# Side-chain swaps in a nanobody against LYR motif-containing protein 2

The target is LYR motif-containing protein 2, with the sequence: MAVSRLPPAALSLKQFLQRQKVLCLYRDLQRTIRRVPHESDRKYLRDWARDEFRRNKSNTDQDAIRMMISQAHNHLEELRRSLALAGC

The starting nanobody, numbered sequentially along its chain, is: EVQLVESGGGQVETGGSLRLSCQASGSAFRIWRHAWFRQRPGKEREFVATIARFGGSTTYGSSVKGRFTISRDNAKSTVYLQMNSLKPEDTAVYYCYAKFFSIESWGQGTQVTVSS

Computed backbone of the complex, before any changes:
Amino acid sequence: MAVSRLPPAALSLKQFLQRQKVLCLYRDLQRTIRRVPHESDRKYLRDWARDEFRRNKSNTDQDAIRMMISQAHNHLEELRRSLALAGC
Amino acid sequence: EVQLVESGGGQVETGGSLRLSCQASGSAFRIWRHAWFRQRPGKEREFVATIARFGGSTTYGSSVKGRFTISRDNAKSTVYLQMNSLKPEDTAVYYCYAKFFSIESWGQGTQVTVSS
């Protein structure tokens, strides 16, 4: 029988803050993708982003989630810089 | 997914030139970052040149700067490496590389041999 891991207060708070950070990153990434000129490229990026965040949605390993957040932030900044250098 | 196929390798004398091509297949060529790497005999794979997604900004390894030029043709989905003033030290297998965030793709490599 599956046992719910929710929530000891301290563990729930840390997971809540991580979840909020992931959601903010996802929203920022979707907003940045809108700046990409070609619709087929935007679709590719939206599909990738959805799959990336869906794949990690049920992950309870906090170190893995923290690494994913850091990598997603770096990818977002890289995309922003690439668009800025290209005049988008 | 992107698949990369290199061509244009061969043997050339010191001071000569070669142009490598890398044909990319798959979706979204414009948004992948492309690069060339090489592996010299007995050495680890090393960075040669990269071209940014979208706008074509370029960066080079110090040992090839001024001699090699990376470029891309979005219409042909092709990345090029123009190699001038070749030296025996440039002898290596050259690999085409593409990166989309966490996803990397490598070609099979093409041999370049620079004879003295």
């Amino acid at each position: 029988m599956a046992v719910s891991r929710l929530p000891p207060a301290a563990l729930s708070l840390k997971q809540f803050l991580q979840r909020q950070k992931v959601l903010c990153l996802y929203r920022d990434l979707q907003r940045t993708i809108r700046r990409v000129p070609h619709e087929s490229d935007r679709k590719y990026l939206r599909d990738w982003a959805r799959d990336e965040f869906r794949r990690n949605k049920s992950n309870t390993d906090q170190d893995a989630i923290r690494m994913m957040i850091s990598q997603a932030h770096n990818h977002l900044e890289e995309l922003r810089r690439s668009l800025a250098l290209a005049g988008c | 997914e992107v698949q990369l196929v290199e061509s244009g390798g061969g043997q050339v004398e010191t001071g000569g030139s070669l142009r490598l091509s890398c044909q990319a297949s798959g979706s979204a060529f414009r948004i992948w970052r492309h690069a060339w790497f090489r592996q010299r005999p007995g050495k680890e794979r090393e960075f040669v040149a990269t071209i940014a997604r979208f706008g074509g900004s370029t960066t080079y390894g110090s040992s090839v700067k001024g001699r090699f030029t990376i470029s891309r043709d979005n219409a042909k989905s092709t990345v090029y490496l123009q190699m001038n003033s070749l030296k025996p030290e440039d002898t290596a297998v050259y690999y085409c590389y593409a990166k989309f965030f966490s996803i990397e793709s490598w070609g099979q490599g093409t041999q370049v041999t620079v004879s003295s």

All structures and binding effects described here are predicted by computation, and none is measured in a laboratory.

1. The first step, F100Y in CDR3, reduces predicted target engagement relative to the starting design, which remains the incumbent, or best design so far. Like the phenylalanine it replaces, the tyrosine rests against target Tyr44, Leu45 and Trp48. The contacts do not explain the loss, although a hydroxyl may be costly to bury in this largely nonpolar patch.

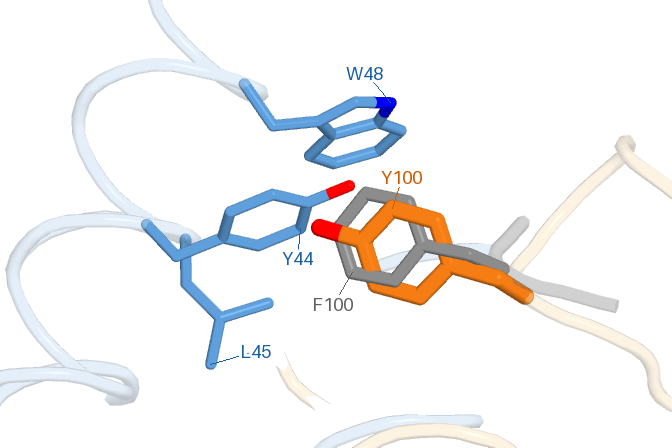
F100Y beside target Tyr44, Leu45 and Trp48, with the old side chain in gray, the new one in orange and target residues in blue. Each close-up shows one of several predicted models, with close polar atoms joined by dashes; the text goes by what most predictions agree on, which may be fewer bonds.

2. Carrying A28K and R30N in CDR1, the binder forms a weaker predicted interaction than the incumbent. Beforehand, its Ala28 lies against target Tyr44, while its Arg30 leans on target His38 and forms a salt bridge with Asp41. The variant cannot be placed reliably. Crowding at position 28 and loss of charge at 30 are both plausible causes.

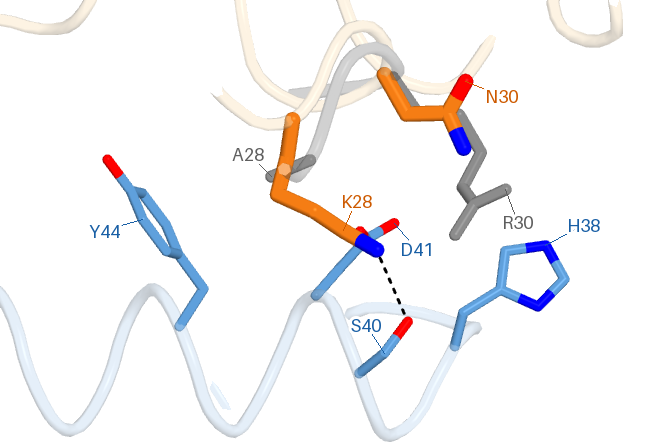
A28K and R30N with target His38, Ser40, Asp41 and Tyr44.

3. Benchmarked against the incumbent, the W32V variant ranks about equally for predicted binding. Trp32 in CDR1 only grazes target Tyr44, and valine makes no lasting contact. The large ring therefore appears to add little to the interface, but with nothing gained the swap is not kept.

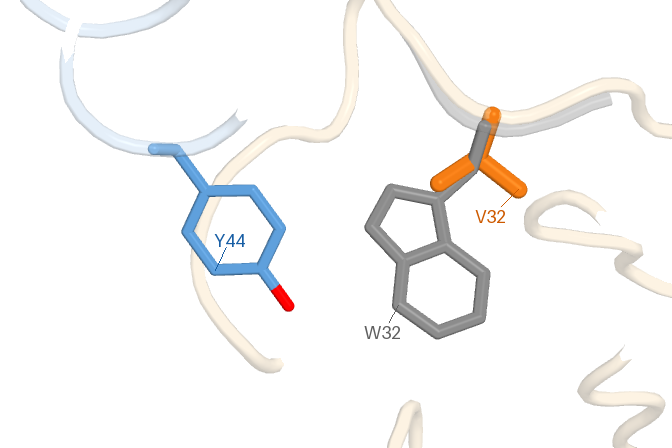
W32V near target Tyr44.

4. Relative to the incumbent, I31L, F54L and F100Y together make the modelled interaction neither clearly stronger nor weaker, and the set is not adopted. Binder positions 31 and 100 keep their partners, whereas Leu54 in CDR2 retains target Ser82 and Leu83 but gives up Val36 and Leu79. Binder Phe101 gains target Leu45, and binder Arg53 loses its salt bridge to target Glu78. Since F100Y alone is unfavorable, the other swaps may be compensating for it.

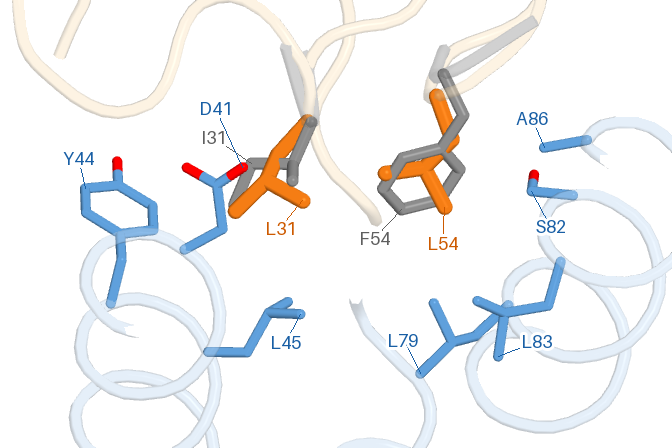
F54L and I31L among target Asp41, Tyr44, Leu45, Leu79, Ser82 and Leu83.

5. For the A28W variant, we would expect weaker binding than the incumbent's. The methyl group of binder Ala28 sits against target Tyr44, and with an indole in its place no dependable bound arrangement emerges. Together with the lysine in step 2, this suggests that there is little room at this position.

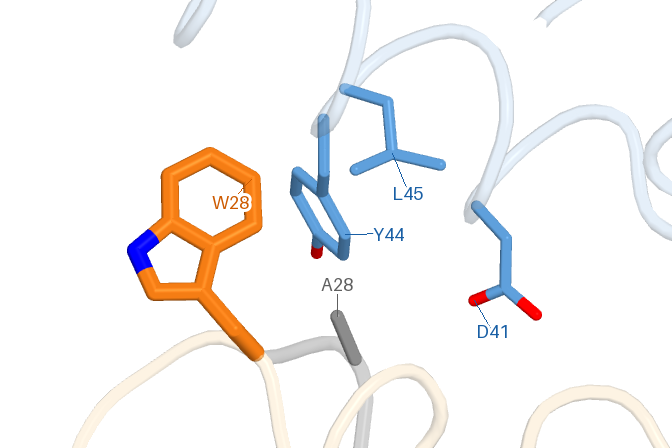
A28W alongside target Asp41, Tyr44 and Leu45.

6. Predicted affinity after S27L and F54V stands far below that of the incumbent. Binder Ser27 originally touches target Tyr44, and binder Phe54 spans target Val36, Leu79, Ser82 and Leu83. The variant's placement is uncertain. Leucine may crowd the first site, or the short, branched valine may fail to reach into the second, but the effects cannot be separated.

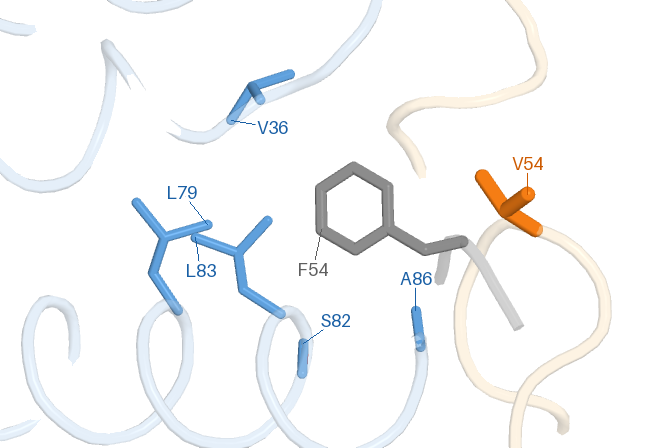
F54V, superimposed on the earlier design's pose, with target Val36, Leu79, Ser82, Leu83 and Ala86.

7. A28G leaves computed target engagement comparable to the incumbent's. Without the methyl group, the binder residue only brushes target Tyr44, but binder Trp32 gains a hydrogen bond to that tyrosine. The changes may offset each other, and the result fits a preference for small residues at position 28. Alanine stays.

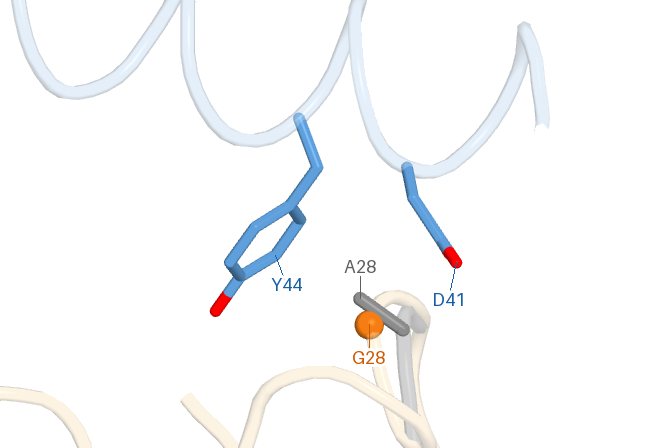
A28G next to target Asp41 and Tyr44.

8. Carrying R30K, G55H and F100W, the binder is predicted to interact far more weakly than the incumbent. The swaps alter the arginine paired with target Asp41, a CDR2 glycine with no stable contact, and the ring that meets target Tyr44, Leu45 and Trp48. No trustworthy complex results. Lysine preserves the charge, so added bulk at 55 or 100 is a reasonable suspect, though no swap can be singled out.

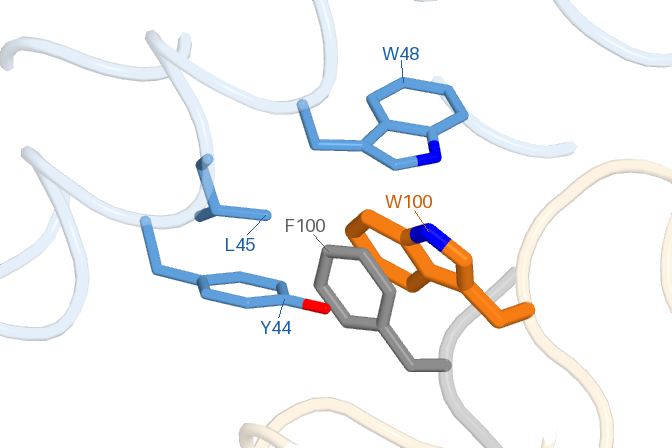
F100W with target Tyr44, Leu45 and Trp48.

9. Set against the incumbent, the I31L variant ranks higher for predicted binding and replaces it. Leucine at this CDR1 position meets the same target residues as isoleucine, namely Asp41, Tyr44 and Leu45, while binder Ser102 in CDR3 gains a hydrogen bond to target His75. Moving the side-chain branch away from the backbone may let the loops settle better against the target helices without sacrificing hydrophobic contact.

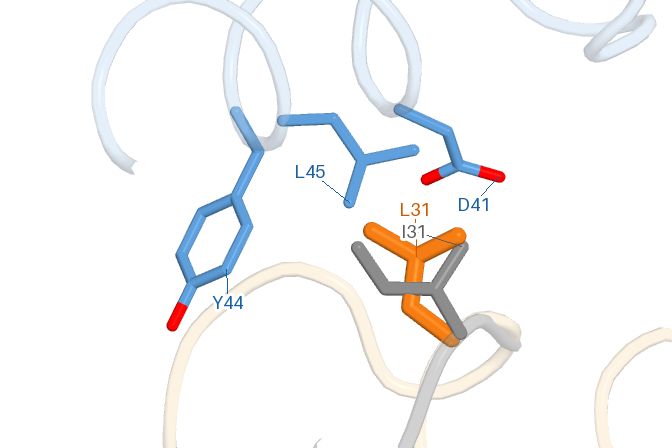
I31L beside target Asp41, Tyr44 and Leu45.

10. Relative to the incumbent, F54L and G55S make the predicted interaction stronger, and both are carried forward. Binder Leu54 keeps target Ser82 and Leu83 but loses the phenylalanine's contact with Val36. Binder Ser55 reaches target Leu85 and Ala86, where glycine has no steady partner. CDR2 thus covers more of this helix, which may explain the gain, although neither swap is tested alone.

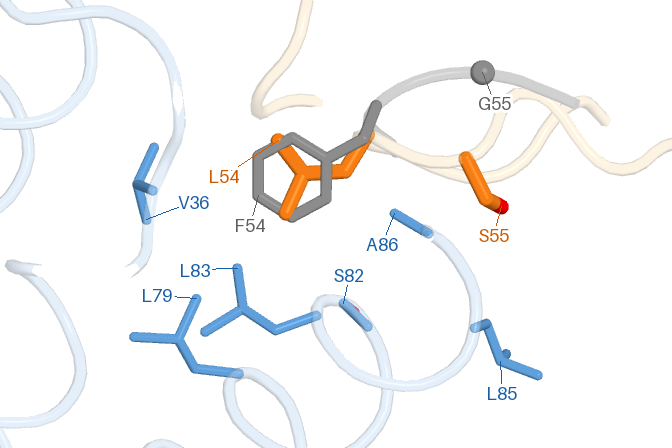
F54L and G55S with target Val36, Ser82, Leu83, Leu85 and Ala86.

11. For the R30G variant, binding is expected to be weaker than the incumbent's. Binder Arg30 lies along target His38 and pairs with the carboxylate of Asp41, and glycine keeps neither interaction. This isolated swap supports a role for a long, positively charged side chain here, although extra loop flexibility could also contribute to the loss.

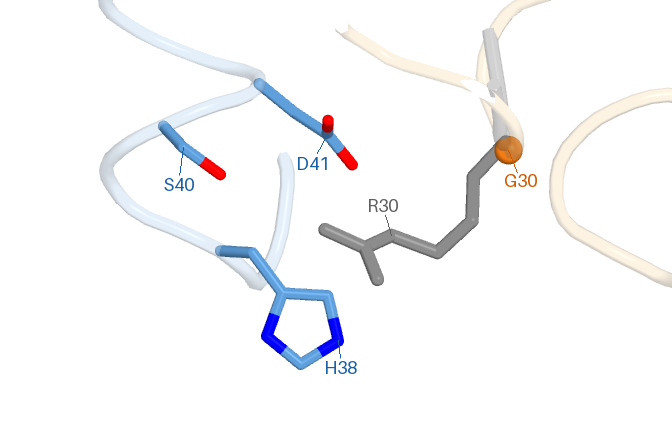
R30G near target His38, Ser40 and Asp41.

12. Computed affinity after R33S, R53P and F100L stands above that of the incumbent, and this variant takes over. Both binder arginines form salt bridges with target Glu78 in the starting design, but neither still does before this step. Position 33 remains without a stable contact, and Pro53 only skims target Ser82, against which the arginine rests. Binder Leu100 keeps target Tyr44 but releases Leu45 and Trp48. Elsewhere, binder Ser57 gains target Leu85, binder Phe101 exchanges target Glu78 for Leu45, and binder Leu31 leaves target Tyr44. Smaller side chains may allow the interface to reseat, with the credit belonging to the set.

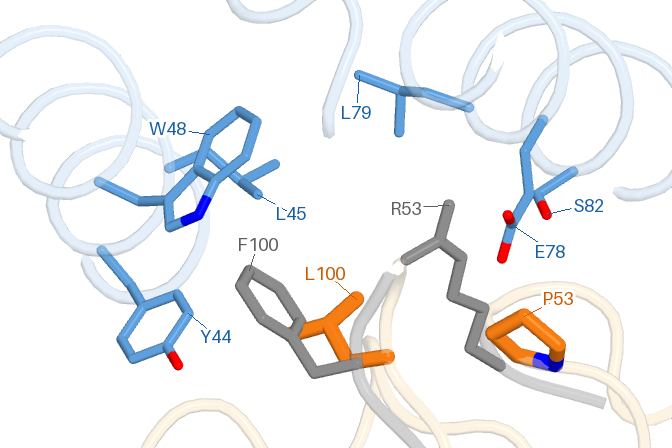
F100L and R53P among target Tyr44, Leu45, Trp48, Glu78, Leu79 and Ser82.

13. With S57I and K99R, modelled target engagement is comparable to the incumbent's, and neither swap is retained. Binder Ile57 contacts target Leu85 as serine does. In CDR3, Arg99 forms a salt bridge with target Glu78, which lysine scarcely reaches, and binder Phe101 adds target Leu79. The added contacts bring no evident benefit.

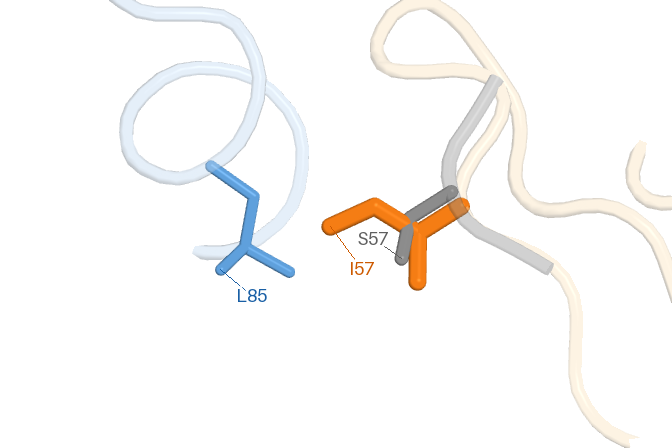
S57I beside target Leu85.

14. Carrying K99R alone, the binder forms a predicted interaction that roughly matches the incumbent's, so lysine stays. The glancing contact with target Glu78 again becomes a salt bridge, whose value may be cancelled by the cost of stripping water from the charges. Comparison with step 13 suggests that S57I is also close to neutral.

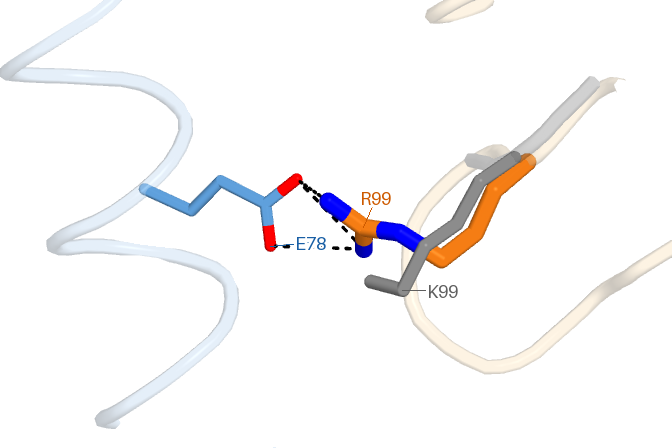
K99R beside target Glu78.

15. Benchmarked against the incumbent, the variant with L31F and F101W ranks far lower for predicted binding. Binder Leu31 ordinarily fits against target Asp41 and Leu45, and binder Phe101 against target Leu45, Trp48 and His75. Enlarging both leaves no credible docked arrangement. Since they share a partner, overfilling of the space around it is plausible, but either swap could be responsible.

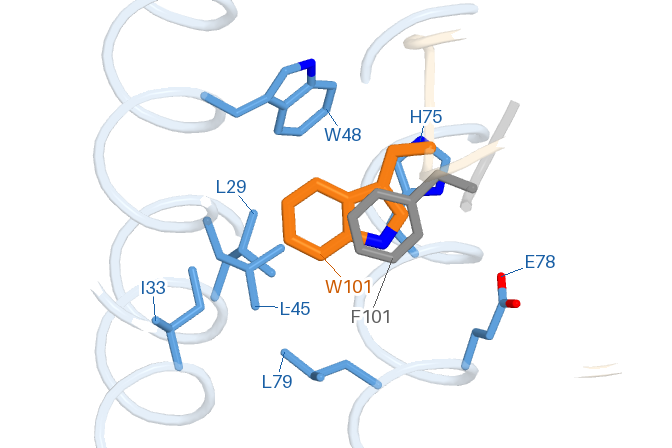
F101W among target Leu29, Ile33, Leu45, Trp48, His75, Glu78 and Leu79.

16. Relative to the incumbent, W32I, P53G and S57D make the computed interaction far weaker. Binder positions 32 and 53 lose their light contacts with target Tyr44 and Ser82, respectively, and binder Asp57 hardly meets target Leu85. The hydrogen bond from binder Ser102 to target His75 also disappears. A carboxylate is a poor partner for leucine, and glycine may loosen a loop that proline restrains, though the causes remain entangled.

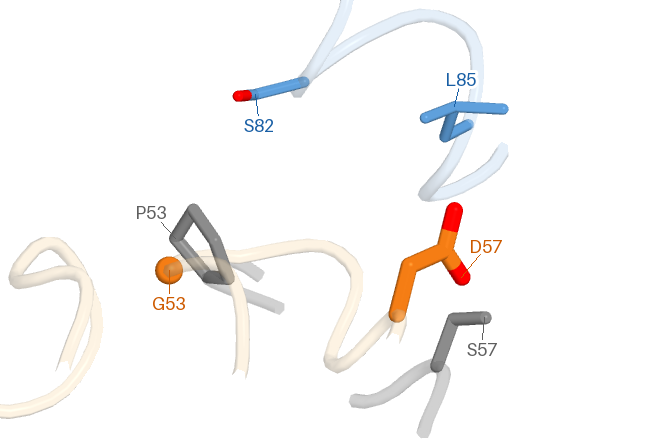
S57D and P53G with target Ser82 and Leu85.

17. For the S55Y variant, we would expect far weaker binding than the incumbent's. The tyrosine keeps the serine's contact with target Ala86 but loses Leu85, as does binder Ser57. A large ring may hold this stretch of CDR2 away from the helix, so that the swap also deprives a nearby residue of its contact.

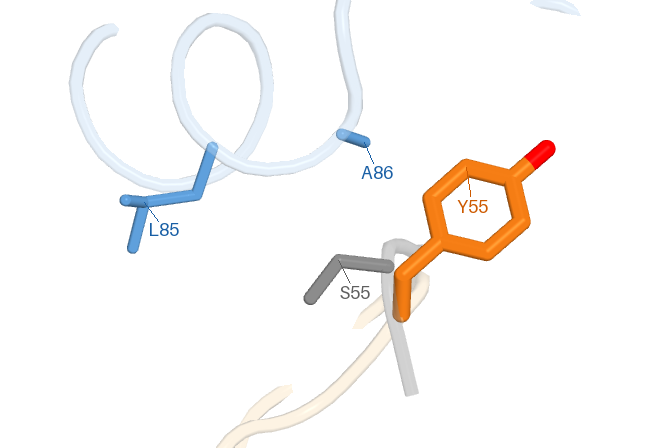
S55Y next to target Leu85 and Ala86.

18. Predicted affinity after L31D falls far below that of the incumbent. Binder Leu31 nestles against target Asp41 and Leu45, whereas the aspartate variant has no well-defined bound position. The likely penalty is both a loss of hydrophobic surface and the arrival of a negative charge beside the target's own carboxylate.

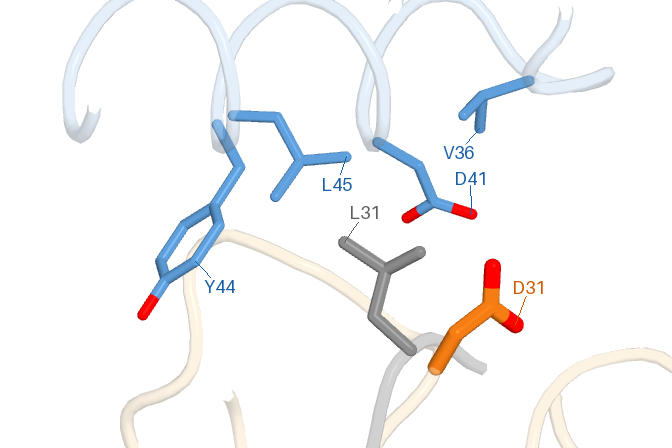
L31D, superimposed on the earlier design's pose, with target Val36, Asp41, Tyr44 and Leu45.

19. S55T greatly reduces predicted target engagement relative to the incumbent. Threonine preserves the hydroxyl and adds only a methyl group, yet it behaves like tyrosine: contact with target Ala86 survives, while binder positions 55 and 57 both lose target Leu85. The site appears too tight for even a small branch.

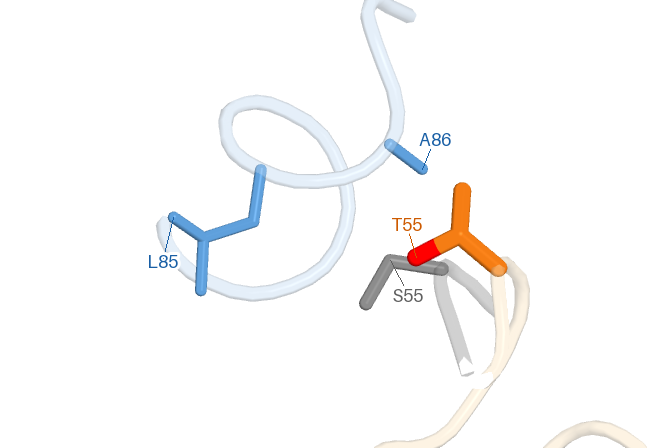
S55T next to target Leu85 and Ala86.

The best design overall is the incumbent from step 12, which carries I31L, R33S, R53P, F54L, G55S and F100L. Its predicted binding is far better than that of the starting nanobody, and its interface is modelled with moderate confidence.

Its sequence is: EVQLVESGGGQVETGGSLRLSCQASGSAFRLWSHAWFRQRPGKEREFVATIAPLSGSTTYGSSVKGRFTISRDNAKSTVYLQMNSLKPEDTAVYYCYAKLFSIESWGQGTQVTVSS

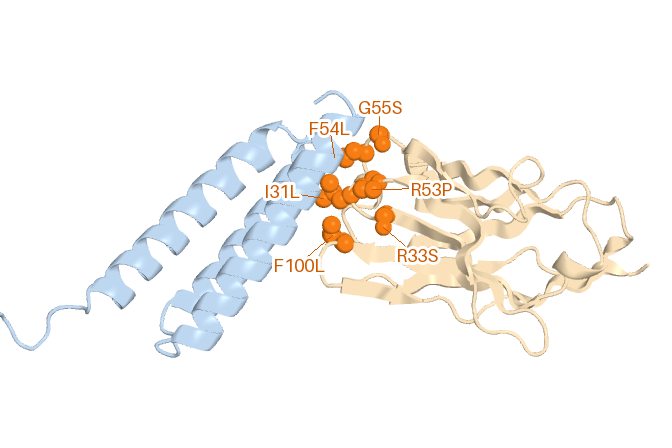
The whole final complex, with the target in pale blue, the binder in pale orange and side chains that differ from the start as orange spheres.

Around the target helix bearing Asp41, Tyr44, Leu45 and Trp48, the predictions favor closely fitted nonpolar side chains flanked by a positive charge. On the binder, this means leucine at 31, arginine at 30 to pair with target Asp41, and a small residue at 28 beside the retained Ser27. In CDR3, Leu100, favored as part of a set, covers target Tyr44. Binder Phe101 spans target Leu45, Trp48 and His75, and binder Ser102 hydrogen-bonds to that histidine.

Along target Ser82 to Ala86, the predictions favor binder Leu54 together with Ser55, and an uncharged residue, serine or isoleucine, at 57. Salt bridges to target Glu78 appear dispensable. They disfavor aspartate at binder position 31, removal of the arginine at 30, bulk at 28, tyrosine at 100 and residues larger than serine at 55. Tryptophan at 100 or 101, valine at 54 and aspartate at 57 also warrant caution, although the evidence against them comes only from combined swaps.